Nanobody substitutions against the endoribonuclease YbeY

This site on YbeY, from a Patescibacteria group bacterium, mixes exposed aromatic and aliphatic side chains with charged residues and histidines. A binder has to cover the greasy surface without leaving the nearby polar groups buried and unpartnered. Every structure and outcome here is a computational prediction, and none comes from an assay.

Target sequence: MTDNFEVLNMTKGTLPSVPFEKIKTAILGEKYDLSLVFCGNRKSRELNRTYRDKDYPTNVLSFPLDKKSGEIFINPHVAKREASKFDKNYKNFVGFLFIHGCLHLKGMEHGSTMEKAELKFCKEFGI

Starting nanobody: QVQLVESGGGLVQPGGSLRLSCAASGSISNSIKVGWYRQAPGKQRELVAHITLAGRINYADSVKGRFTISRDNAKNTVYLQMNSLKPEDTAVYYCNEERALPIDPYGRAIGTENSWGQGTQVTVSS

Structure prediction before any mutation:
């Protein structure tokens, strides 16, 4: 783990074997300061309620802190439940959610350009 | 809008300790940053320490090893324990809270807003 990438698991489960640091570096660069947090339904719901006015847990939220730092919150419980809806196993869906969050922190908006970037990085990392 | 009230400042001799408190009028558990800045006479306001939403703590180099930031989300309070105080730590200390603006439908925060306290004076002098 480099000083610019931290993974925090606030859940009791094990993390999937996704190459998070390699993905982070490919999308955001080595110097971007990123924290990836795995959180449960309670924290995910609190954040979703606070920032999206939705009172239910969600799969991923991303928060830019400044130009070169940010934080991504992934809920593995929601990810496990939703993975098959995206034709992915759990590991690959977590990888996809992380790619998605990194692209948002890079400044991309939802649309065809971001979807093309998602496909590119999913192929690169076998996701 | 969250209101922030600092306390715990005062006069202390070099090598002494002080503990600052910042009471928030509402929850700070989901703030993207909470922390302390200071401004000495004739200088720009500078970061002292902050805690991020993920719980990462950052300190200014000048205070590392001497100051400890913490928070109590149940009490909506942020603390700054200041040990081994030096004359150059003399400043007005401000509590700060930063929140994301509402996140777009795809999970990205689109901006931030800041709240500031009125400040508490810390003077380190013999």
């Amino acid at each position: 783990m480099t000083d610019n990438f931290e993974v925090l698991n606030m859940t009791k489960g094990t993390l999937p074997s996704v190459p998070f640091e390699k993905i982070k570096t490919a999308i955001l660069g080595e110097k971007y300061d990123l924290s990836l947090v795995f959180c449960g339904n309670r924290k995910s719901r609190e954040l979703n309620r606070t920032y999206r006015d939705k009172d239910y847990p969600t799969n991923v939220l991303s928060f830019p802190l400044d130009k070169k730092s940010g934080e991504i919150f992934i809920n593995p419980h929601v990810a496990k439940r939703e993975a098959s809806k995206f034709d992915k196993n759990y590991k690959n869906f977590v990888g996809f959610l992380f790619i998605h969050g990194c692209l948002h922190l890079k400044g991309m908006e939802h649309g065809s350009t971001m979807e093309k970037a998602e496909l590119k990085f999913c192929k690169e990392f076998g996701i | 809008q969250v209101q922030l009230v600092e306390s715990g400042g005062g006069l202390v001799q070099p090598g002494g300790s002080l503990r600052l408190s910042c009471a928030a009028s509402g929850s700070i558990s989901n703030s993207i940053k909470v922390g302390w800045y200071r401004q000495a006479p004739g200088k720009q306001r500078e970061l002292v320490a902050h805690i991020t939403l993920a719980g990462r703590i950052n300190y200014a180099d000048s205070v590392k090893g001497r100051f400890t930031i913490s928070r109590d989300n149940a009490k909506n309070t942020v603390y700054l324990q200041m040990n081994s105080l030096k004359p150059e730590d003399t400043a007005v200390y401000y509590c700060n809270e930063e929140r994301a603006l509402p996140i777009d439908p795809y999970g990205r925060a689109i901006g931030t807003e800041n709240s500031w306290g009125q400040g508490t004076q810390v003077t380190v002098s013999s």

Numbering is sequential along each chain, with no antibody scheme. Each trial modifies the template, the best design so far, and is compared with it.

Under the R108K variant, interaction with the target is predicted to be essentially unaffected. In CDR3, R108 forms a salt bridge with target E109 and a hydrogen bond to the backbone of target G107. Lysine gives these up and rests against target H104, suggesting that the arginine's contacts are replaceable. The template stays.

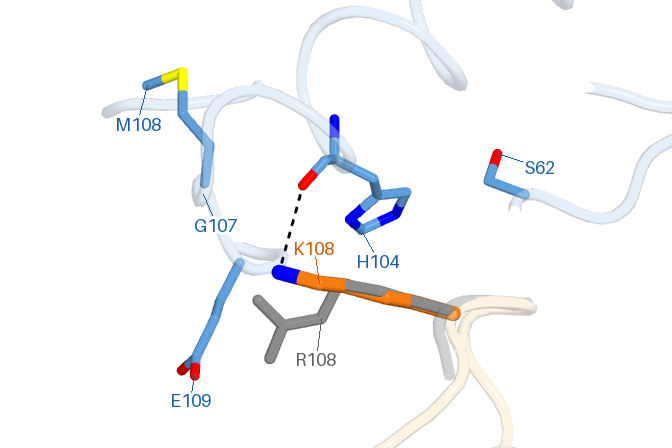
R108K near target H104, G107 and E109, with the old side chain gray, the new one orange and target residues blue. In every panel, a dashed line is a polar contact in that particular model; the text follows the consensus of the predictions, so the two can differ.

From what the model says, R108D likely has little effect on binding. Aspartate trades the arginine's contacts for hydrogen bonds to target S62, H100 and H110, and binder A109 pairs with the backbone of target S62. Either charge seems acceptable here, and the template is kept.

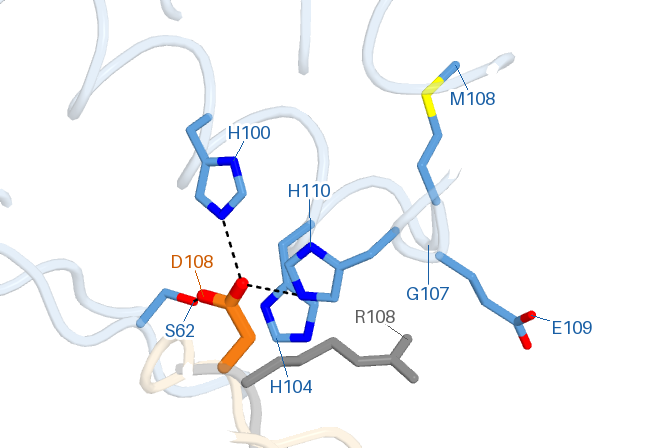
R108D with target S62, H100, H104 and H110.

With I32Y, the binder is expected to bind far less tightly. I32 in CDR1 lies against target L65, and tyrosine reaches target Y51 and F63 as well. However, binder N30 loses its packing against target T50, and binder Y106 and R108 lose hydrogen bonds. The ring may gain its contacts by displacing the loops around it.

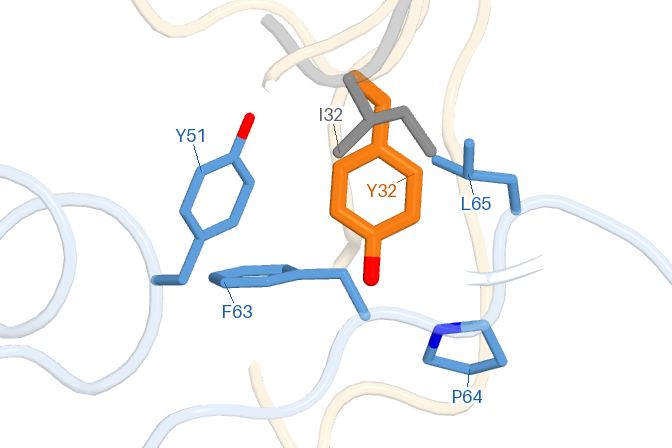
I32Y with target Y51, F63 and L65.

A54Y renders the binder much less potent at binding the target in the prediction. A54 in CDR2 sits against target E71 and hydrogen-bonds to it through the backbone. The variant cannot be placed reliably on the target, plausibly because there is no room for a ring so close to this strand.

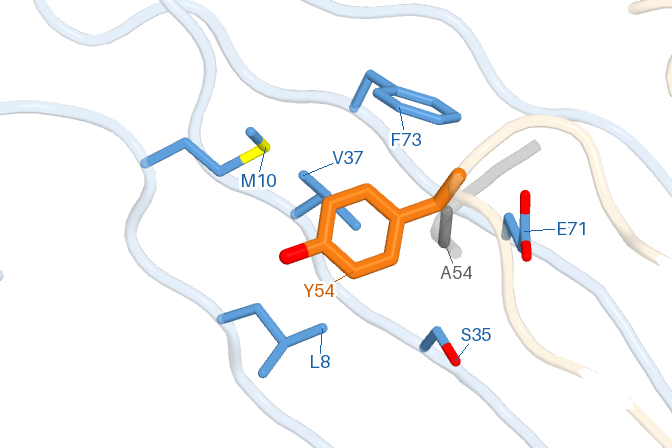
A54Y with target L8, S35, V37 and E71.

K33N+R99E+P102M versus the template: much weaker predicted binding. In CDR1, asparagine loses most of the lysine's contact with target L65. In CDR3, E99 moves onto target Y51, while M102, like the proline, only grazes it. Binder I103 also loses its backbone pairing with that tyrosine. The cost cannot be assigned to any single substitution.

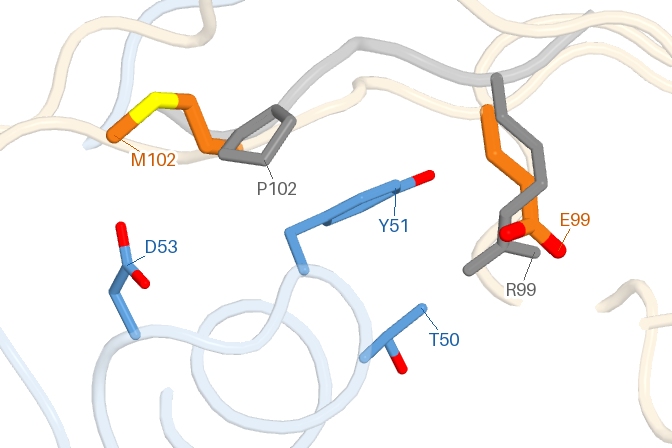
R99E and P102M with target T50, Y51 and D53.

Modelled engagement of the target by the I103V+P105D+R108Q variant intensifies. Valine keeps the backbone pairing with target Y51 and the packing against Y51 and R52, though it misses F63. D105 makes a backbone hydrogen bond to target R52, which the proline hardly reached, and Q108 lies along target H104, bonding to its backbone. Binder A100, D104 and A109 gain contacts with target F63, R52 and S62, respectively. CDR3 appears better seated, though the credit cannot be divided. This variant becomes the template.

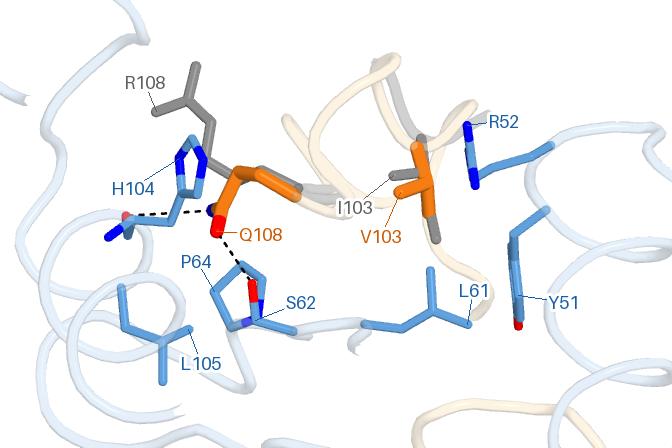
I103V and R108Q with target Y51, R52, S62 and H104.

Under the N30W variant, interaction with the target is predicted to be disfavoured. N30 in CDR1 hydrogen-bonds to K43 and T50 on a target helix. Tryptophan lies across target K43, E46 and L47 and retains the backbone bond to Y51, but its larger surface apparently does not repay the loss of the amide's hydrogen bonds.

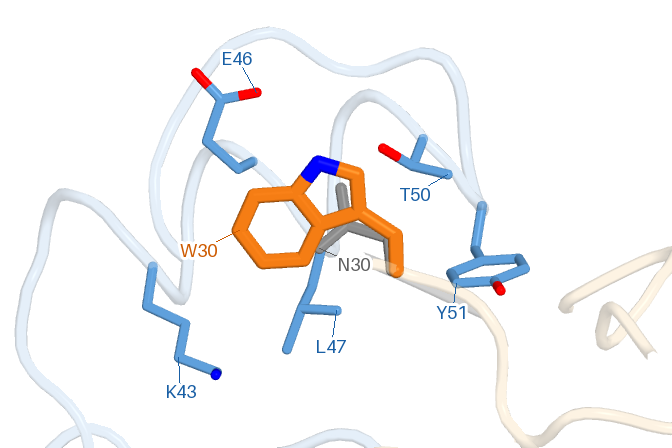
N30W with target K43, E46, L47 and T50.

From what the model says, Y106A likely diminishes binding. The CDR3 tyrosine rests against target H110 and makes a backbone hydrogen bond to target H100. Alanine contacts target H104 instead, and binder D104 loses its bond to target R52. The ring probably helps hold the loop in place among the histidines.

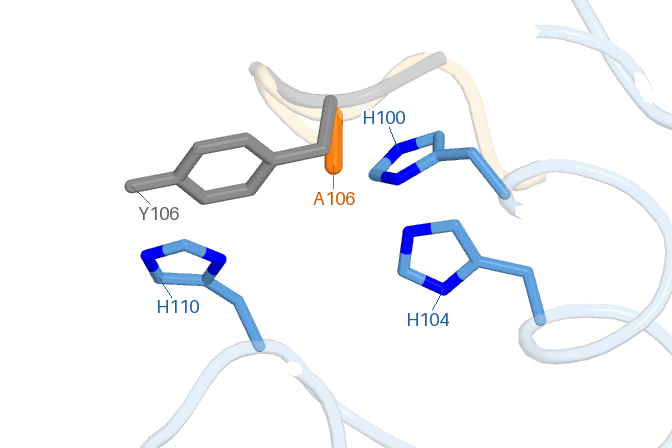
Y106A with target H100, H104 and H110.

With A54G+D104E+Y106S, the binder is expected to bind far less tightly. Glycine keeps the backbone bond to target E71 but has no methyl group to rest against it. E104 finds no lasting partner where aspartate bonded to target R52, and S106 leaves the histidines. The whole binder shifts, and its G107 no longer pairs with target S62. Losing the tyrosine may contribute, as in Y106A, but the effects are not separable.

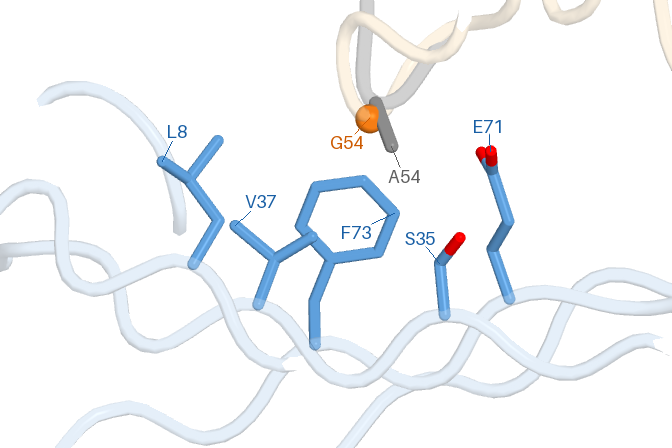
A54G with target S35, V37, E71 and F73.

L53Y+A54L+Y106F renders the binder much less potent at binding the target in the prediction. In the template, CDR2's L53 nestles among target L47, F63 and F73. No dependable binding arrangement emerges for the variant, so there are no new contacts to read. Crowding at binder positions 53 and 54 would agree with A54Y, and removing the hydroxyl at 106 remains untested alone.

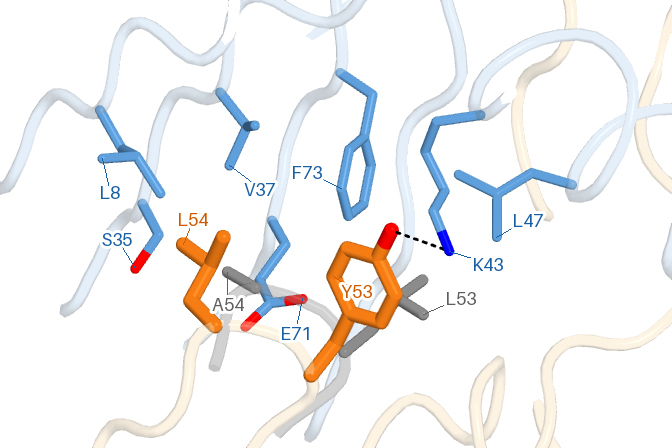
L53Y and A54L with target V37, L47, E71 and F73.

N30K versus the template: much weaker predicted binding. Lysine lies against target E46 and T50 but, like tryptophan, loses the hydrogen bonds to K43 and T50. It also brings a positive charge near target K43, which may add to the cost. Both substitutions point to a need for the short, neutral amide.

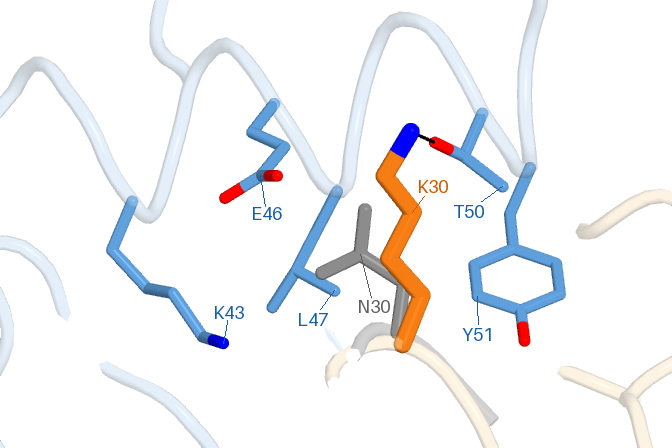
N30K with target K43, E46 and T50.

Modelled engagement of the target by the T52N variant wanes sharply. T52 in CDR2 both contacts target L65 and hydrogen-bonds to target E71, a double role suited to its methyl and hydroxyl groups. Asparagine scarcely reaches either residue, and binder K33 loses its bond to the L65 backbone. Polarity alone seems insufficient without threonine's branched shape.

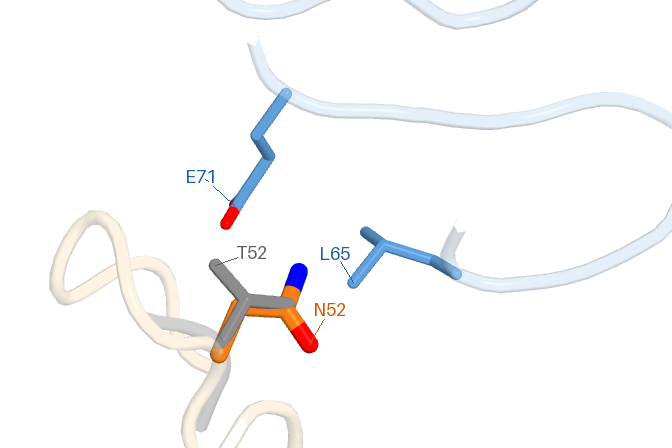
T52N with target L65 and E71.

Under the L53N variant, interaction with the target is predicted to be strongly disfavoured. Asparagine gains a hydrogen bond to target K43 and still meets F73, but loses the leucine's contacts with L47 and F63 and its backbone bond to E71. The side chains are similar in size, so this hydrophobic patch probably needs a nonpolar occupant.

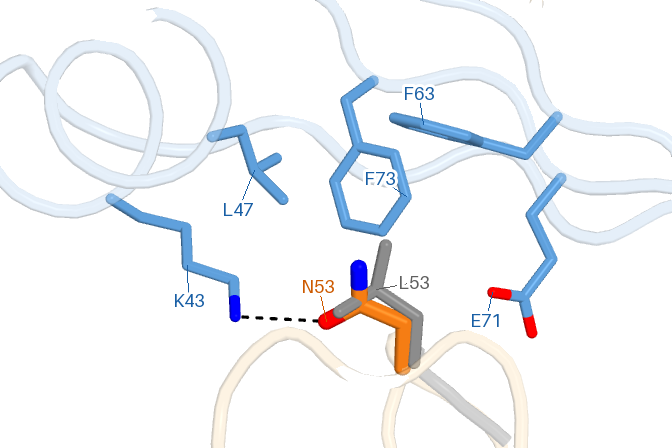
L53N with target K43, L47, F63 and F73.

From what the model says, N30H+A54R+T112V likely diminishes binding greatly. The trial replaces the amide that bonds to target K43 and T50, enlarges the alanine beside target E71, and alters a CDR3 threonine that only skims target P64. The model cannot settle on a complex. Earlier trials make positions 30 and 54 the likelier causes, though neither is isolated here.

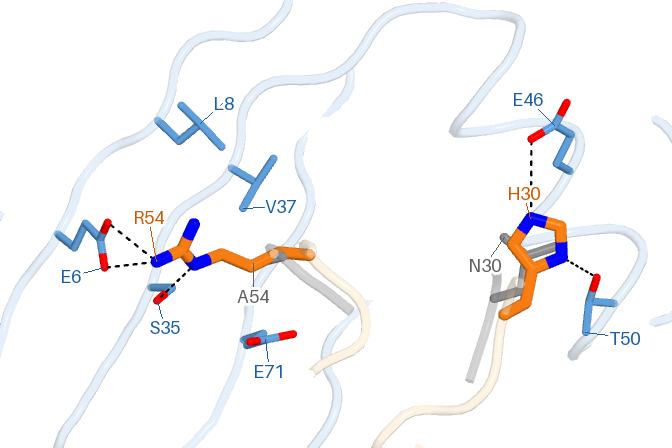
N30H and A54R with target S35, E46, T50 and E71.

With R56W+V103L+G107N, the binder is expected to bind less tightly. In CDR2, tryptophan keeps a hydrogen bond to target S35 and lies against E6, but forfeits the arginine's salt bridge with D33. L103 adds contact with target F63, and N107 reaches target R52, V60 and L61 while still pairing with S62. Binder D104 loses its bond to target R52. The lost salt bridge and hydrogen bond may outweigh the additions, but no substitution can be singled out.

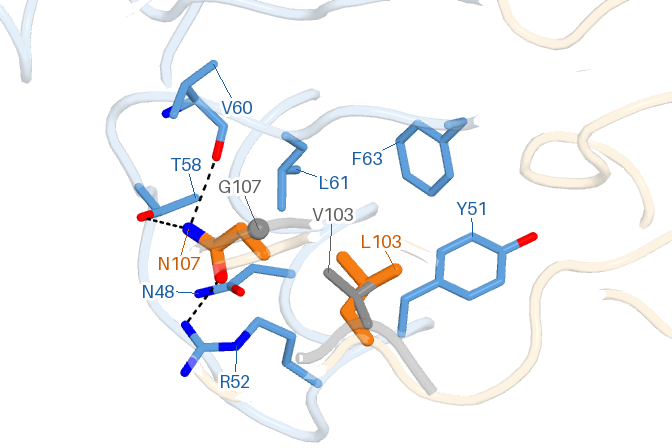
V103L and G107N with target Y51, R52, V60, L61 and F63.

P102K renders the binder much more potent at binding the target in the prediction. Like the proline, this CDR3 lysine only brushes target Y51, so its own contacts do not explain the gain. The new interaction is a salt bridge between binder D105 and target R52. Lysine may let the loop settle differently, although proline removal is no guarantee, since P102M was part of a much weaker combination. This variant becomes the template.

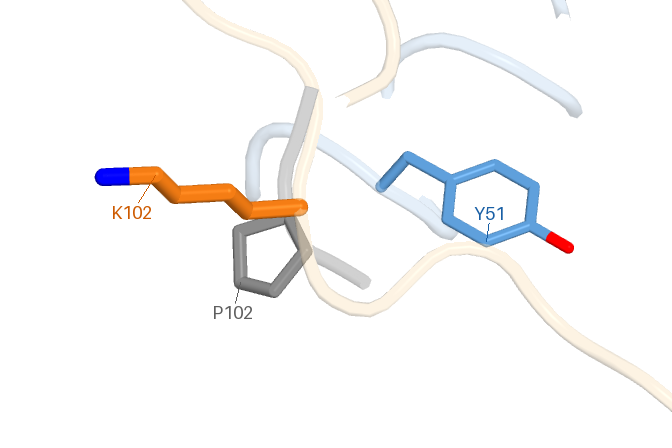
P102K with target Y51.

The best design overall carries P102K+I103V+P105D+R108Q, all in CDR3. It is predicted to bind far better than the starting nanobody, with a confidently modelled interface.

Final nanobody: QVQLVESGGGLVQPGGSLRLSCAASGSISNSIKVGWYRQAPGKQRELVAHITLAGRINYADSVKGRFTISRDNAKNTVYLQMNSLKPEDTAVYYCNEERALKVDDYGQAIGTENSWGQGTQVTVSS

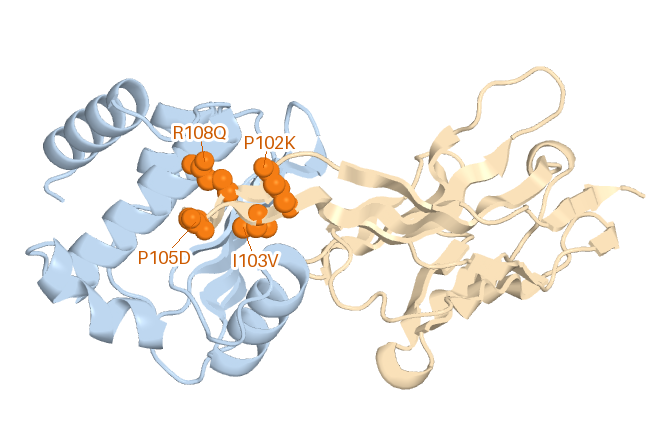
The final complex, with the target pale blue, the binder pale orange and the side chains that differ from the start as orange spheres.

Against this target, the predictions favour a close fit from CDR1 and CDR2. That means asparagine at binder position 30 for target K43 and T50, threonine at 52 for L65 and E71, leucine at 53 for the L47, F63 and F73 patch, and a small alanine at 54 beside E71. Binder K33 and R56 contact target L65 and the acidic E6 and D33, respectively, though neither is tested alone.

In CDR3, they favour backbone pairing with target Y51 and S62, tyrosine at binder position 106 against target H110, and lysine at 102 in a loop that presents V103 and D105 to target Y51 and R52. Binder position 108 accepts varied polar side chains. The changes to avoid are bulky rings at 32 or 54, long or large replacements at 30, an amide at 52 or 53, and removal of the ring at 106.